The starting design is an antibody Fv that sits against a mostly helical face of its target, a bacterial DUF86 domain-containing protein. Every structure and binding effect described here is computed, not measured.

Target sequence: MDFHDYLESCGETAERESRLLEELAGSGELSFLQRRAARSSLQILIENAIGKSRRILKHYNCPTVPKTGRDAASFLYETGVIDDELYRELSAAIGFRNAMIHDYMDFSEELLEEMVHSGRWRVLVDYLKWVPELTEVQVHRIEGFLL

Starting design: VH: EVQLVESGGGLVQPGGSLRLSCAASGFKFRYHNMNWVRQAPGKGLEWVGEIGFWLIDWTTHYAESVKGRFTISRDDSKNSLYLQMNSLKTEDTAVYYCARVNYEYSGYNPYFVVIDPWGQGTTVTVSS VL: DIVMTQTPLSLSVTPGQPASISCKSSQSVKGMFGKTRLNWVLQKPGQSPQRLIYEASNRDSGVPDRFSGSGSGTDFTLKISRVEAEDVGVYYCMQTRPPYTFGQGTKLEIK

Binder residues are marked HC (heavy chain) or LC (light chain), and unmarked residues are the target's. Numbering is sequential along each chain.

HC Trp54, HC Leu55 and HC Ile56 cover a largely nonpolar stretch that includes Phe96, Ala99 and Leu111, while LC Met32 and LC Phe33 rest against Leu86 and Trp130. Salt bridges join HC Glu50 to Arg88 and LC Arg37 to Glu85.

What happens when a trial changes HC phenylalanine 112 to histidine and LC phenylalanine 33 to methionine?

Result: Predicted affinity falls sharply. HC Phe112 has no stable target contact, whereas LC Phe33 lies against Leu86, Asp126, Tyr127 and Trp130. The variant cannot be placed reliably, so contacts cannot tell us which swap is responsible.

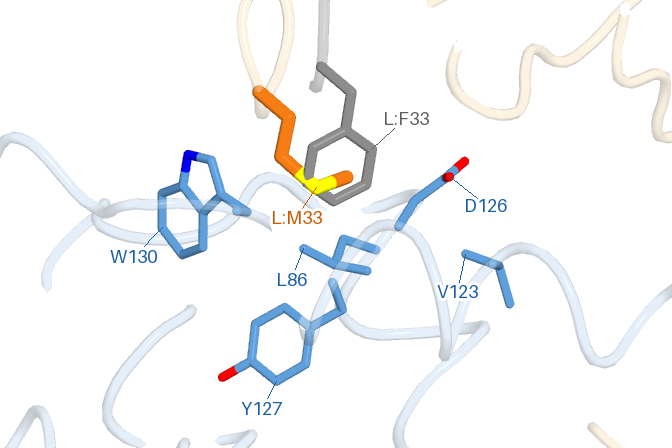
LC phenylalanine 33 to methionine, with the old side chain gray, the new one orange, and target Leu86, Asp126, Tyr127 and Trp130 blue. Only one of the repeated predictions is pictured each time, with dashes for its possible hydrogen bonds; a bond that most other predictions lack is treated as absent in the text.

How about HC tyrosine 103 to arginine?

Result: Predicted affinity holds about level, and the start remains the running best. The tyrosine only grazes Glu89 and Arg120, while arginine forms salt bridges with Glu85 and Glu89. These may barely repay the cost of pulling charges out of water.

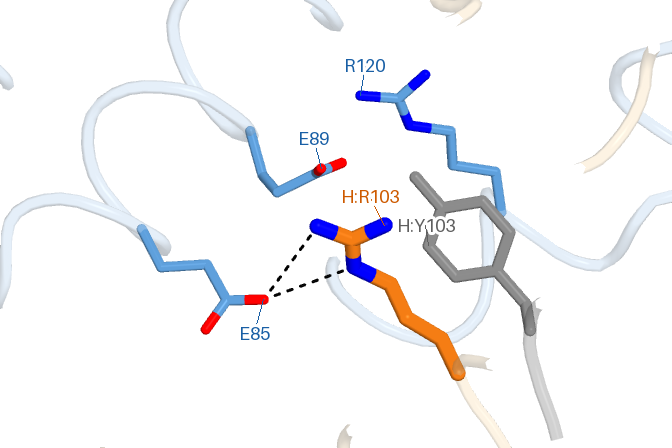
HC tyrosine 103 to arginine, beside target Glu85, Glu89 and Arg120.

What does LC glycine 31 to asparagine do?

Result: Predicted affinity rises, and the swap is kept. Glycine merely brushes Asp83, but asparagine rests against Glu85 and hydrogen-bonds to it, so reaching that residue probably helps. Distant changes may also count: HC Lys28 gains a salt bridge to Glu110, and HC Trp54 leaves Ala92, Ala93 and Phe96.

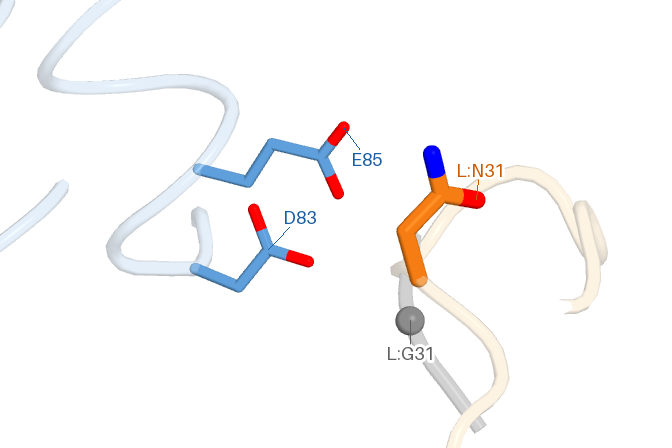
LC glycine 31 to asparagine, beside target Asp83 and Glu85.

What if we change HC isoleucine 56 to proline?

Result: Predicted affinity falls. In the running best, isoleucine touches Ala92, while proline finds no lasting partner. Losing that nonpolar contact, or constraining the loop's backbone, may outweigh the return of HC Trp54 to Phe96.

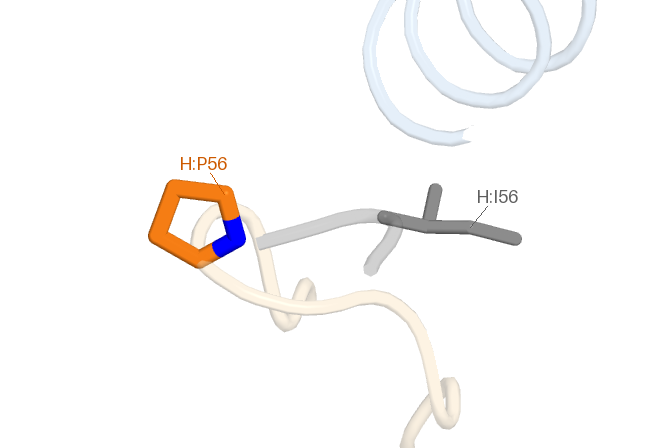
HC isoleucine 56 to proline, with the old binder overlaid on the new pose and no target residue near enough to draw.

And LC methionine 32 to lysine?

Result: There is a steep fall in predicted affinity. Methionine nestles among Ile82, Asp83, Leu86 and Trp130, with a backbone hydrogen bond to Asp83. The lysine variant has no dependable pose, but a charge plausibly suits this greasy patch poorly.

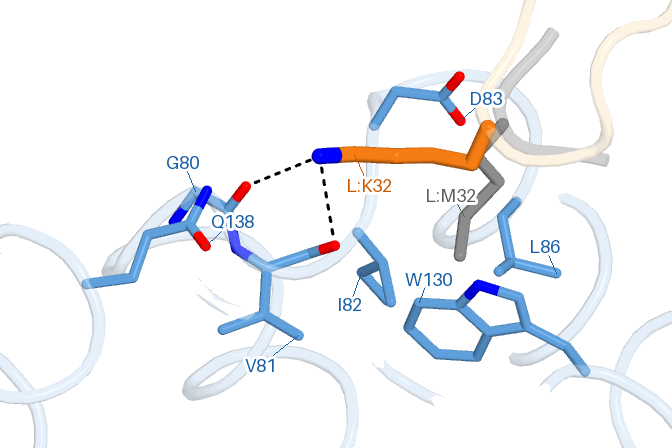
LC methionine 32 to lysine, among target Ile82, Asp83, Leu86 and Trp130.

What follows from HC tyrosine 103 to alanine?

Result: Predicted affinity hardly moves, so tyrosine stays. In the running best it leans on Arg120 and hydrogen-bonds to it, whereas alanine just skims Ser118. With tyrosine, arginine and alanine faring alike, this position seems to contribute little.

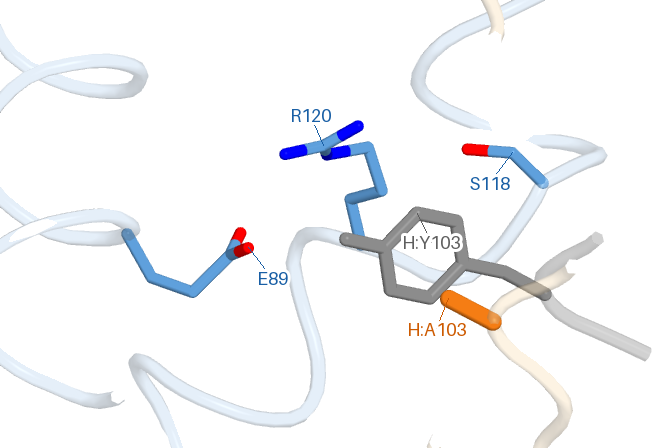
HC tyrosine 103 to alanine, near target Glu89, Ser118 and Arg120.

How does the design take LC methionine 32 to arginine together with LC proline 98 to phenylalanine?

Result: Predicted affinity falls a long way, and neither swap is kept. LC Arg32 still touches Trp130 and hydrogen-bonds to the Val81 backbone, but gives up Ile82, Asp83 and Leu86. LC Phe98 retains proline's contact with Arg88 and adds Asp84. Given the lysine trial, losing methionine is the likelier cause.

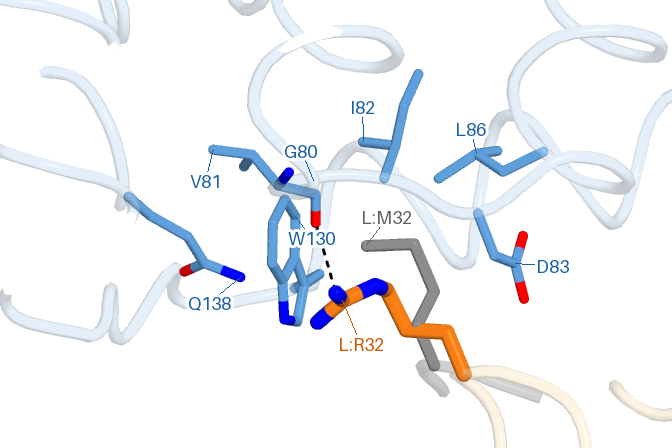
LC methionine 32 to arginine, among target Val81, Ile82, Asp83, Leu86 and Trp130.

Where does LC phenylalanine 33 to arginine lead?

Result: Predicted affinity falls. Arginine makes salt bridges with Glu85 and Asp126 and touches Val123, but loses the ring's contacts with Leu86, Tyr127 and Trp130. Nonpolar packing appears to be worth more here than charge pairing.

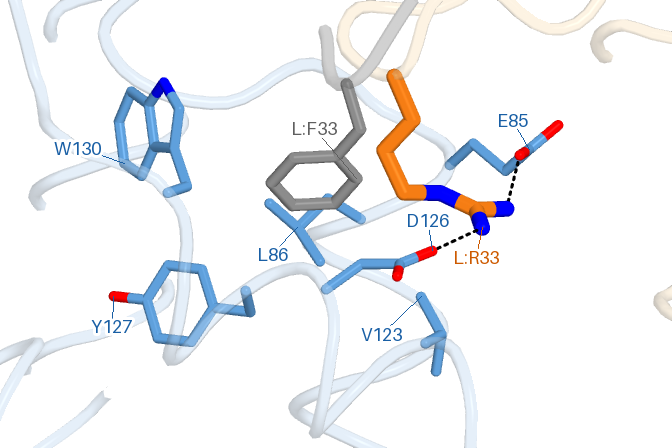
LC phenylalanine 33 to arginine, with target Glu85, Leu86, Asp126, Tyr127 and Trp130.

What about LC phenylalanine 33 to methionine on its own?

Result: Predicted affinity is essentially unchanged, and phenylalanine stays. Methionine still meets Asp126 and Trp130, which apparently suffices. This suggests that the first trial's fall comes from HC His112 or from the combination, although the running best has changed since then.

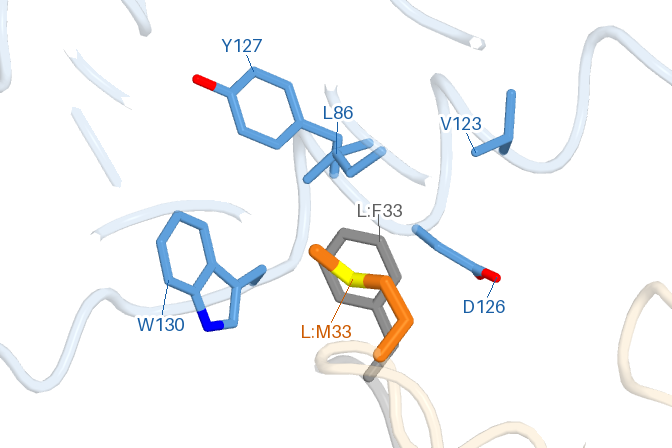
LC phenylalanine 33 to methionine, with target Leu86, Asp126, Tyr127 and Trp130.

What comes of LC asparagine 31 to arginine?

Result: Little changes in predicted affinity, so asparagine remains. Arginine lies against Glu85 without the hydrogen bond, suggesting that contact with Glu85 matters more than that particular bond.

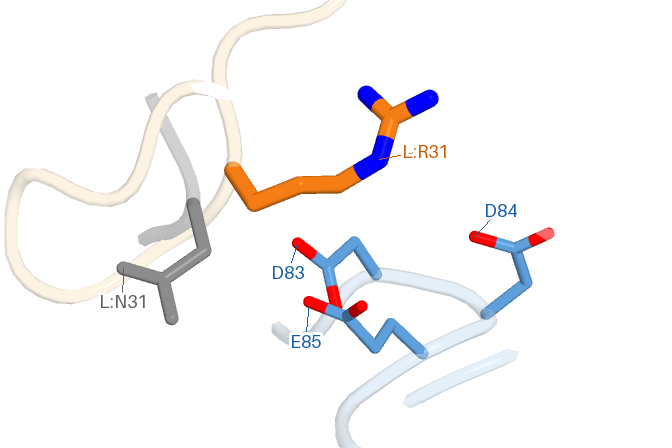
LC asparagine 31 to arginine, beside target Asp83, Asp84 and Glu85.

What if a trial pairs HC proline 110 to tryptophan with LC proline 98 to phenylalanine?

Result: Predicted affinity rises, and both swaps enter the running best. HC Trp110 keeps proline's contact with Arg122 and extends to Val123, which HC Tyr111 now also reaches. LC Phe98 again adds Asp84 to Arg88. The larger rings plausibly cover more surface, but neither swap is tested alone, so neither can claim the gain.

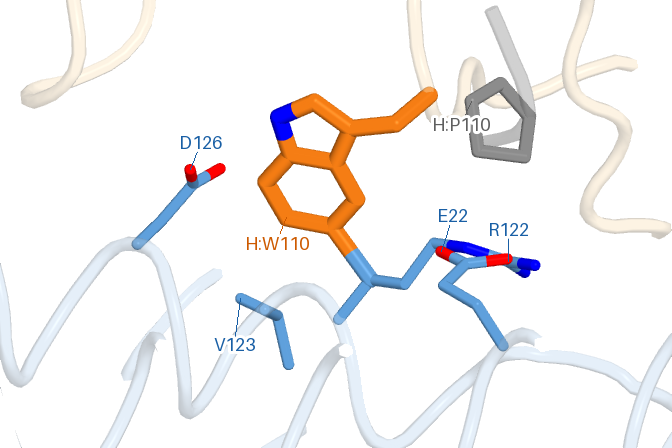
HC proline 110 to tryptophan, near target Glu22, Arg122, Val123 and Asp126.

How about HC tyrosine 111 to lysine along with LC methionine 32 to serine?

Result: Predicted affinity falls heavily. HC Tyr111 rests on Arg122 and Val123, while lysine holds on to nothing. LC Ser32 adds hydrogen bonds to Asp83 but abandons the packing against Ile82, Leu86 and Trp130. Either loss could matter, and the new bonds do not appear to compensate.

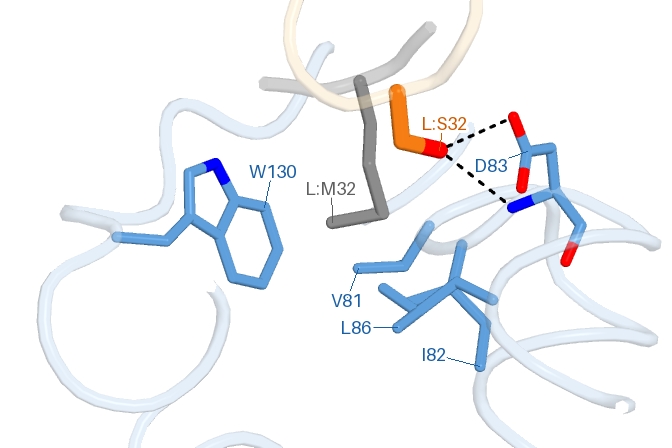
LC methionine 32 to serine, among target Ile82, Asp83, Leu86 and Trp130.

What does HC asparagine 33 to phenylalanine do?

Result: Predicted affinity rises, and the swap is carried forward. Asparagine scarcely reaches Arg88, whereas phenylalanine settles against it, perhaps because a ring suits arginine's long stem and flat tip. Meanwhile LC Phe98 loses Arg88, and LC Lys35 gains a salt bridge to Asp126 that may also contribute.

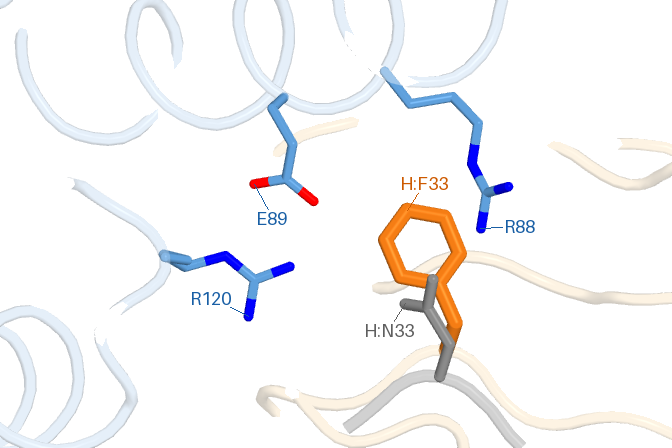
HC asparagine 33 to phenylalanine, near target Arg88, Glu89 and Arg120.

What happens with HC tyrosine 31 to asparagine plus HC leucine 55 to threonine?

Result: With this pair, predicted affinity falls. HC Tyr31 spans Glu110, Leu111 and Glu114, while asparagine keeps only Glu114, adding a hydrogen bond. HC Leu55 by now sits on Ala92, Gly95 and Phe96, but threonine makes no persistent contact. Lost nonpolar coverage is a plausible cause, though the swaps cannot be separated and the binder also shifts on the target.

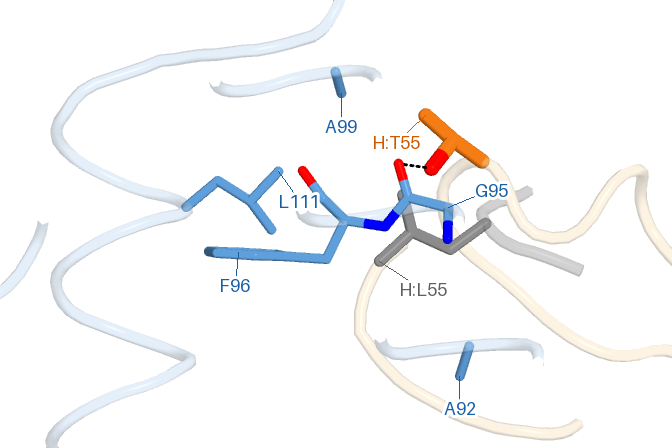
HC leucine 55 to threonine, with target Ala92, Gly95, Phe96, Ala99 and Leu111.

The best design overall carries LC Asn31, LC Phe98, HC Phe33 and HC Trp110. Its predicted affinity is far above the start's, and its interface is modelled with confidence.

Final design: VH: EVQLVESGGGLVQPGGSLRLSCAASGFKFRYHFMNWVRQAPGKGLEWVGEIGFWLIDWTTHYAESVKGRFTISRDDSKNSLYLQMNSLKTEDTAVYYCARVNYEYSGYNWYFVVIDPWGQGTTVTVSS VL: DIVMTQTPLSLSVTPGQPASISCKSSQSVKNMFGKTRLNWVLQKPGQSPQRLIYEASNRDSGVPDRFSGSGSGTDFTLKISRVEAEDVGVYYCMQTRFPYTFGQGTKLEIK

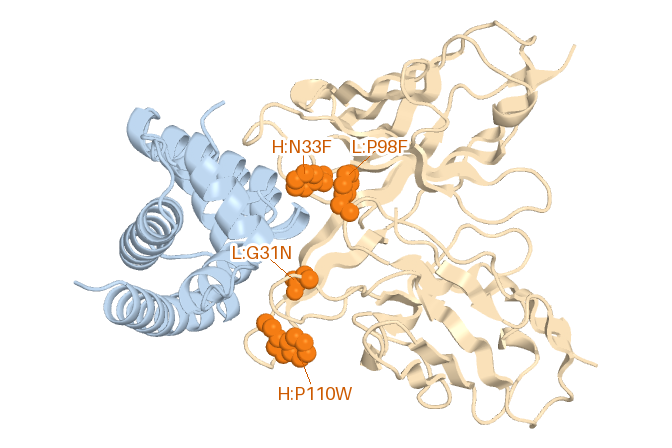
The whole final complex, with the target pale blue, the binder pale orange and the side chains that differ from the start as orange spheres.

So what does this target want from a binder? The predictions favor nonpolar side chains on the patch around Leu86 and Trp130: methionine at LC 32, and phenylalanine or methionine at LC 33. They also favor a side chain that reaches Glu85 from LC 31 and an aromatic ring against Arg88 at HC 33. HC Trp110 and LC Phe98 are favored as a pair, although the tryptophan is not among the final model's steady contacts.

They support keeping HC Ile56 against Ala92 and, less certainly because the evidence comes from paired swaps, HC Tyr31, HC Leu55, HC Tyr111 and HC Phe112. Salt bridges from HC Glu50, LC Lys35 and LC Arg37 accompany this packing, and HC 103 tolerates quite different side chains. What the predictions disfavor is proline at HC 56 and, above all, trading nonpolar packing for charged or small polar side chains, even ones that make new salt bridges or hydrogen bonds.